An aspartate on a helix near the C-terminus stood out at this site, because side chains from both CDR1 and CDR2 of the starting nanobody converged on it. The target was a putative short-chain dehydrogenase/reductase (SDR) from Actinomycetes. All the structures and binding verdicts here came from prediction, and none was measured.

Target sequence: MTLDGKSVVITGAATGIGRGITECVVKAGARVTLVGRREEPLRDLADRYGPAVAYVAQDVSAPGAAERIVATAADRFGGVDAVVNNAGLARFGRLDESDPALFDAMFAVNVRAPAELVRRALPHLRARRGSVVNISSVGAVLSMPGRSFYGATKAALNSLTRSLARELAPDVRVNAIMPGPVDTPMWNETGLDEAATERLRVDLRSSTPMGRFGEDTEIGRWVCMLLDPESSGWVTGALIPVDGGRTA

Starting nanobody: QVQLVESGGGSVQAGGSLRLSCAASGKTGFIDFMGWFRQAPGKEREGVAALNTFGGSTYYADSVKGRFTVSLDNAKNTVYLQMNSLKPEDTALYYCAAVQLHLEGGGVYKPTAYWGQGTQVTVSA

The predicted pose of the binder on its target:
Amino acid sequence: MTLDGKSVVITGAATGIGRGITECVVKAGARVTLVGRREEPLRDLADRYGPAVAYVAQDVSAPGAAERIVATAADRFGGVDAVVNNAGLARFGRLDESDPALFDAMFAVNVRAPAELVRRALPHLRARRGSVVNISSVGAVLSMPGRSFYGATKAALNSLTRSLARELAPDVRVNAIMPGPVDTPMWNETGLDEAATERLRVDLRSSTPMGRFGEDTEIGRWVCMLLDPESSGWVTGALIPVDGGRTA
Amino acid sequence: QVQLVESGGGSVQAGGSLRLSCAASGKTGFIDFMGWFRQAPGKEREGVAALNTFGGSTYYADSVKGRFTVSLDNAKNTVYLQMNSLKPEDTALYYCAAVQLHLEGGGVYKPTAYWGQGTQVTVSA
């Protein structure tokens, strides 16, 4: 697998799964435009990876955001070969305790912003026979109390993925990854004793047949595969669980 | 932020029963786990009983299994601990805890735990 010389835009690049995606895509030889809300983490990553990496401190849902992101990638790297829509907003709550404004905010970040970024990048993607990878979630297809708004946005993103795949073929491929639960070291910050922590973690992974949490780079390697036309040139419209069997 | 208020503590003779309750309020999210922890004088705080608020799976420390039962009223975000066949070694300050899981970066679960102030349980011989 290689992305040598490809210009890749990654949203949500400095946080969570985005860190693993960024690492894998940069290691594959891509030139990368990192997008996220906070400038300092982006700058730190760009400094770490060197001149092949640019950044835009930008809320993806803000007016003019897609224009600024695509312009930066085009100015720095000559165009856009791929877009990874990973930026997401997740806020959980019971329906009767949930703020409608949060629904609107989650749709703006999780659905509208991906569509706008692809639309703005589309002249570049078509000219370069590029690709799009949307980071969805197992929450798009699983019933999860407290996560109804979030799940709705990811189901919408799945639908958008399939529609755009058909519409933009054969020039541009559009696929989604649906990650399962990815681990964090922050369990040590809860004040729970070790036995209680392990019991909760066992409970959380009990629905995952492979019996463990995933790692961010396990998602990142699949992103690289879907961006590489030699690996996945016949793949478009796919909604791919990378979830240890959680949705099987 | 989640606010937890315990009640139901007190003094009882060995063999007796108590029922603790813990109501969660002020939250702006979803509580994924709730449970009871205790700290006896000179000891570290330890988990006693907990449950998953979805599906209701429960777990218990070996020292209380068969004697204590944890339960949940989901509509009120209130967890209960029924303590039967109490022993002097159950004497402790009992804390309620709630754990929220947040998502960071699309799939990374980030736990946050909230703690009550505790309610005293004293079991005399």

Numbering runs sequentially along each chain, so it does not follow an antibody scheme. Each candidate was built on the incumbent, the best design up to that point, and compared with it.

## Candidate 1: Asn52Arg

If Asn52Arg were made, the prediction said, binding would probably improve. In CDR2, Asn52 had hydrogen-bonded to that aspartate, target Asp203. Arginine turned the interaction into a salt bridge, and pairing opposite charges was the likely benefit. The backbone of binder Asn74 also gained a hydrogen bond to target Arg94. Arg52 was carried forward.

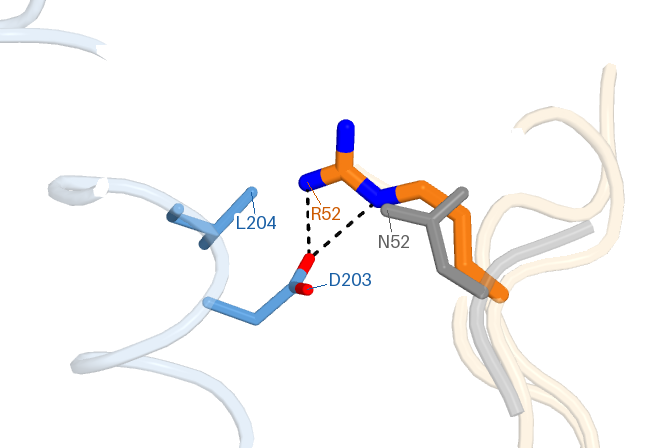
Asn52Arg beside target Asp203 and Leu204, with the old side chain gray, the new one orange and the target residues blue. In every panel, a dashed line is a polar contact in that particular model; the text goes by what most predictions agree on, which may be fewer bonds.

## Candidate 2: Phe33Ile + Ser57Thr

The Phe33Ile + Ser57Thr variant was predicted to bind worse. Phe33 in CDR1 had lain across target Leu200, Asp203 and Leu204, whereas isoleucine reached only Leu200. In CDR2, threonine lost the hydrogen bond that Ser57 had made to target Asp203. Either loss could have mattered, and neither replacement was kept.

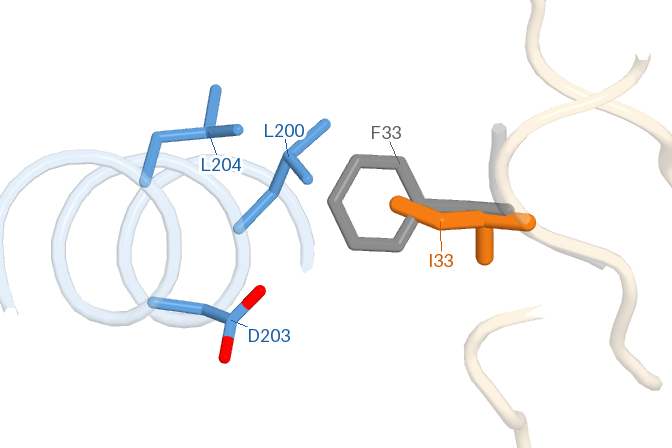
Phe33Ile with target Leu200, Asp203 and Leu204.

## Candidate 3: Phe33Ile

Here Phe33Ile alone lowered predicted binding. The side chain again lost target Asp203 and Leu204, and binder Tyr59 also let go of Asp203. New backbone hydrogen bonds from CDR3 did not make up the difference. A short, branched side chain apparently could not cover this helix face as a broad ring did, so Phe33 stayed.

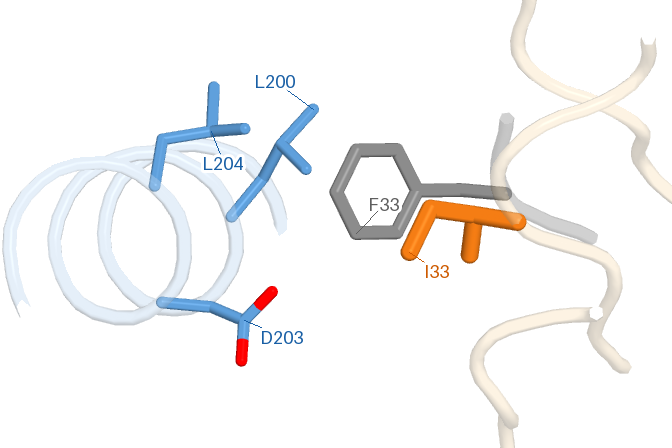
Phe33Ile as a single replacement, with target Leu200, Asp203 and Leu204.

## Candidate 4: Gly106Gln

Gly106Gln rendered the nanobody a stronger binder in the model. Gly106 in CDR3 had only grazed its surroundings. Glutamine settled against target Ile17, Asn86 and Gly88, and hydrogen-bonded to target Tyr150 and the backbones of Asn86 and Ile135. Its own backbone paired with that of target Ile17.

The glycine had probably left a pocket empty, and glutamine offered both the length to fill it and an amide suited to its polar lining. This candidate became the incumbent.

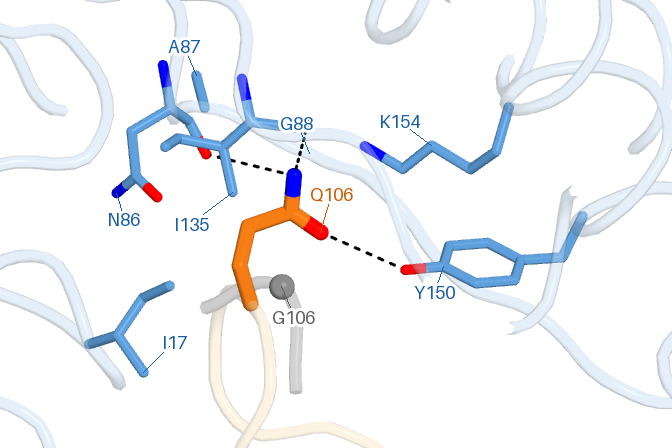
Gly106Gln among target Ile17, Asn86, Gly88, Ile135 and Tyr150.

## Candidate 5: Pro111Ser

If Pro111Ser were made, binding would be expected to suffer badly. Pro111 in CDR3 had nestled against target Met186, Trp187 and Thr190. Serine held on to Met186 only, and binder Leu101 lost target Trp187 as well. A small polar side chain was presumably a poor partner for this largely hydrophobic patch, and it may also have loosened the loop. Pro111 was retained.

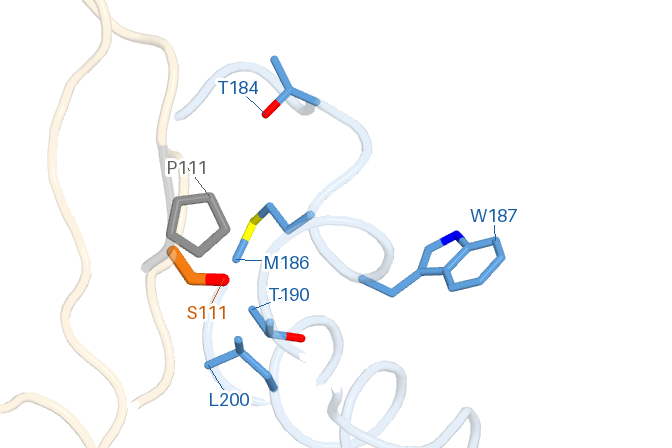
Pro111Ser near target Met186, Trp187 and Thr190.

## Candidate 6: Phe33Leu + Phe54Ile

The Phe33Leu + Phe54Ile variant bound far worse, according to the prediction. Leucine at binder position 33 behaved like isoleucine, keeping target Leu200 but missing Asp203 and Leu204. Ile54 in CDR2 still touched target Pro145, as the phenylalanine had. Hydrogen bonds from binder Ser57 to target Asp203 and from binder Asn74 to target Arg94 disappeared. The missing ring at position 33 was a plausible contributor, but the blame could not be divided. Both replacements were discarded.

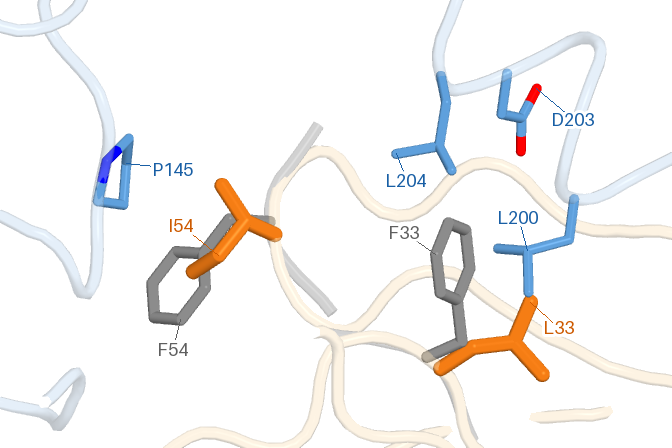
Phe33Leu + Phe54Ile with target Pro145, Leu200, Asp203 and Leu204.

## Candidate 7: Gly107Asp

Here Gly107Asp lowered computed binding. This CDR3 position kept its backbone hydrogen bond with target Val182 and added a contact with target Pro179. Next door, however, binder Gln106 lost its hold on target Ile17 and its packing against Asn86, although it found a hydrogen bond to Lys154. Fitting a charged side chain into this turn probably pushed the glutamine out of its better position. The incumbent stood.

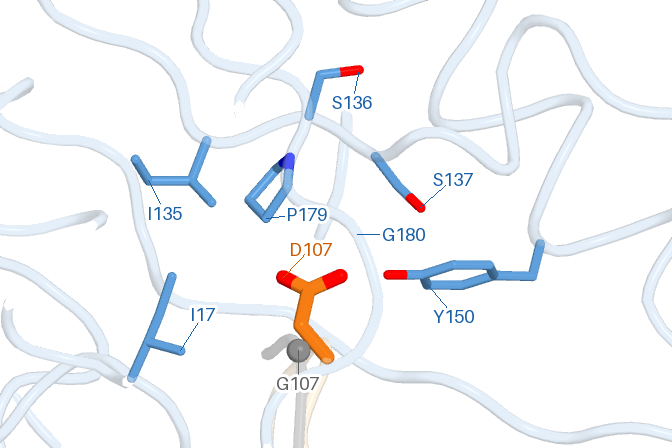
Gly107Asp amid target Ile17, Ile135, Tyr150, Pro179 and Gly180.

## Candidate 8: Gly105Leu

Gly105Leu rendered the nanobody a much weaker binder in the prediction. Leucine rested against target Thr15 and Gly16, which the CDR3 glycine had merely brushed. Yet binder Gln106 again lost target Ile17 while gaining Lys154, and binder Glu104 came away from target Met186. As at position 107, extra local contact seemed to cost the loop its fit, perhaps because it relied on glycine's small size or backbone freedom. Gly105 stayed.

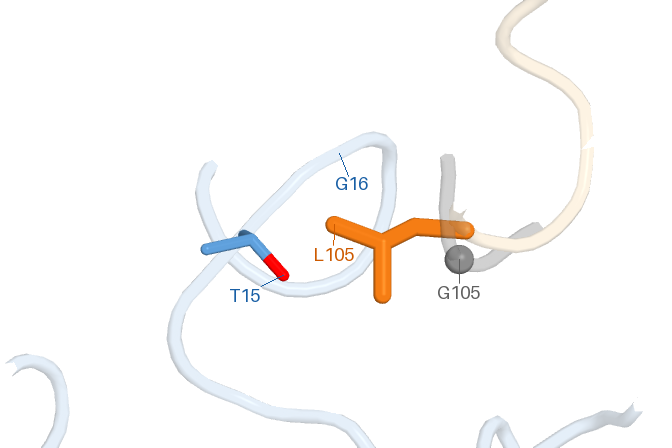
Gly105Leu beside target Thr15 and Gly16.

## Candidate 9: Arg52Val

If Arg52Val were made, modelled binding would probably be compromised. Valine still touched target Asp203 but could not form the salt bridge. Binder Phe33 and Tyr59 also lost packing on the same helix. Taken with the original asparagine, this suggested that position 52 benefited from a positive charge facing the aspartate. Arg52 was kept.

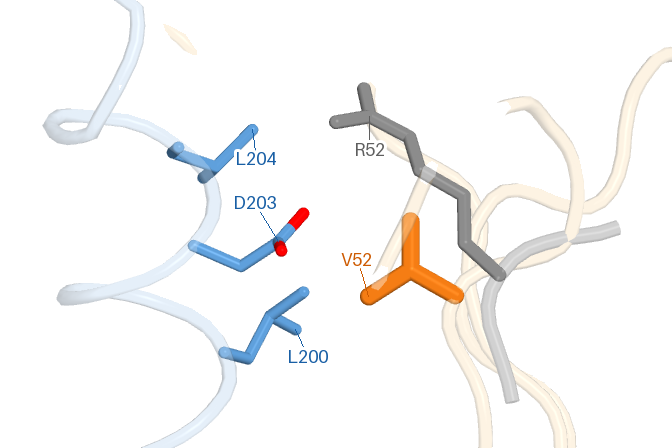
Arg52Val with target Leu200, Asp203 and Leu204.

## Candidate 10: Tyr109Val + Pro111Val

The Tyr109Val + Pro111Val variant was predicted to bind about as well as the incumbent. In CDR3, Tyr109 had leaned on target Pro181 and Leu204, while Val109 hardly reached the target. Val111 kept target Trp187 but gave up Met186 and Thr190. Binder Asn77 gained a hydrogen bond to target Glu97.

The contacts did not readily explain why the losses cost so little. One possibility was that valine, unlike serine, preserved enough nonpolar contact between binder position 111 and the target's tryptophan. Neither replacement was adopted.

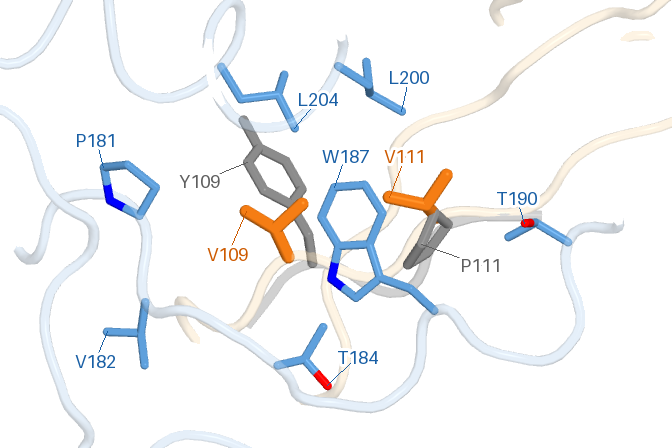
Tyr109Val + Pro111Val near target Pro181, Trp187, Thr190 and Leu204.

## Candidate 11: Phe33Tyr

Here Phe33Tyr kept predicted binding steady. Tyrosine covered target Leu200, Asp203 and Leu204 just as phenylalanine had, supporting the idea that an aromatic ring mattered here. It added a hydrogen bond to Asp203, but binder Tyr59 lost its own bond to that residue, so the changes may have cancelled. The incumbent kept Phe33.

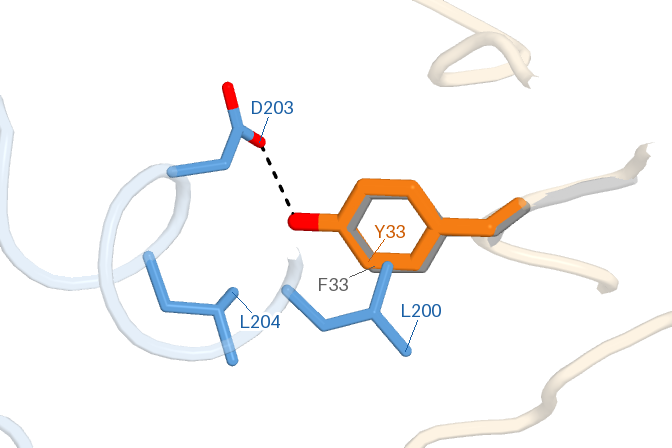
Phe33Tyr with target Leu200, Asp203 and Leu204.

## Candidate 12: Phe30Asn + Leu103Phe

Phe30Asn + Leu103Phe left the nanobody far less potent at binding in the model. Phe30 in CDR1 had spanned target Phe92, Gly93, Arg94, Pro145 and Gly146, and asparagine retained only Phe92. In CDR3, Phe103 met the same target residues as leucine had: Ala90, Phe92 and Tyr150. Lost coverage at position 30 looked the likelier cause, though crowding at 103 could not be excluded. The pair was dropped.

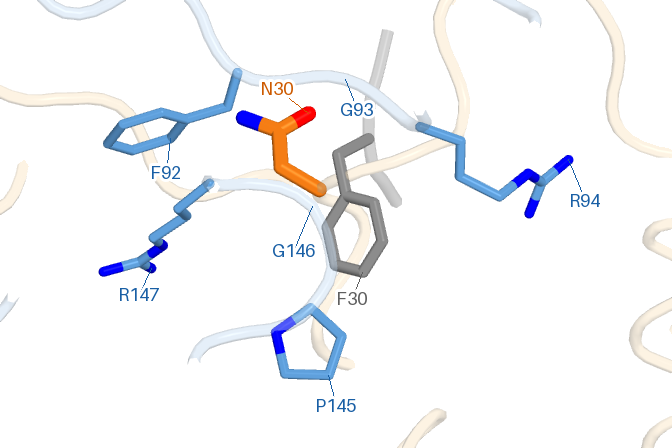
Phe30Asn with target Phe92, Gly93, Arg94, Pro145 and Gly146.

## Candidate 13: Tyr59Asn + Tyr109Ile

If Tyr59Asn + Tyr109Ile were made, binding would be expected to improve. In CDR2, Asn59 gave up the tyrosine's contacts with target Asp203, but stayed against Arg199 and now hydrogen-bonded to it. In CDR3, Ile109 kept target Pro181, exchanged Leu204 for Phe213, and made backbone hydrogen bonds to Val182 and Thr184.

Elsewhere, binder Glu104 formed a salt bridge with target Arg19, and the backbones of binder Gly47 and Leu101 bonded to target Arg199 and Arg147, respectively. The smaller side chains may have let the loops seat more closely, though neither could be credited alone. Both were carried forward.

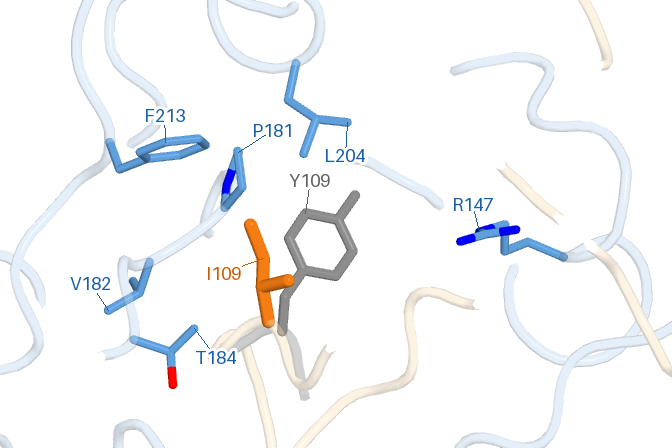
Tyr109Ile among target Pro181, Val182, Thr184, Leu204 and Phe213.

## Candidate 14: Ser57Thr

The Ser57Thr variant bound about equally well in the prediction. Threonine traded serine's hydrogen bond to target Asp203 for simple packing. That bond therefore seemed dispensable, perhaps because binder Arg52 already engaged the aspartate. This also fitted Phe33Ile having been the main liability in candidate 2. Ser57 remained.

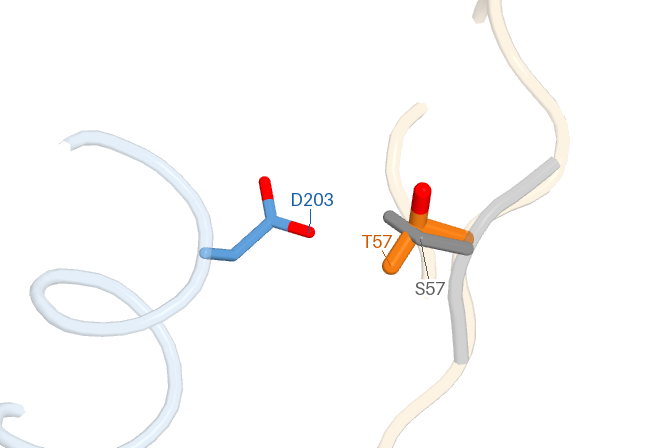
Ser57Thr beside target Asp203.

## Candidate 15: Phe30Trp

Here Phe30Trp left computed binding essentially unchanged. Tryptophan lay on the same target residues as phenylalanine, Phe92 through Arg94 along with Pro145 and Gly146. The patch apparently had room for a larger ring but offered it no new partner, and the incumbent stood.

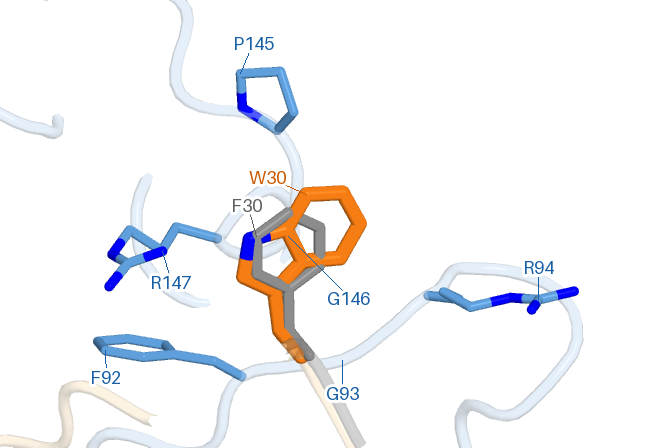
Phe30Trp with target Phe92, Gly93, Arg94, Pro145 and Gly146.

## What the predictions favored

The best design carried Asn52Arg + Tyr59Asn + Gly106Gln + Tyr109Ile. It was predicted to bind far better than the starting nanobody, and its interface was modelled with confidence.

Final sequence: QVQLVESGGGSVQAGGSLRLSCAASGKTGFIDFMGWFRQAPGKEREGVAALRTFGGSTNYADSVKGRFTVSLDNAKNTVYLQMNSLKPEDTALYYCAAVQLHLEGQGVIKPTAYWGQGTQVTVSA

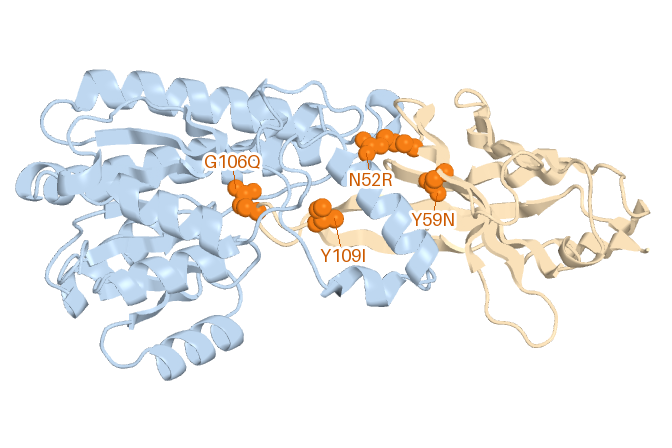
The final complex, with the target pale blue, the binder pale orange and the side chains that differ from the start as orange spheres.

Around target Asp203, the predictions favored a positively charged arginine at binder position 52 and an aromatic ring, phenylalanine or tyrosine, at 33. Position 57 accepted serine or threonine. Over target Phe92 and Pro145, binder position 30 did about equally well with phenylalanine or tryptophan.

In CDR3, they favored glutamine at 106 to reach the pocket by target Asn86 and Tyr150, flanked by glycines at 105 and 107. Binder position 111 appeared to need a nonpolar residue such as proline against target Trp187. Isoleucine at 109 and asparagine at CDR2 position 59 were favored as a pair.

The binder changes to avoid, by these predictions, were aliphatic residues at 33, valine at 52, serine at 111, probably a small polar residue at 30, and side chains at 105 or 107 that gained contacts of their own while dislodging Gln106.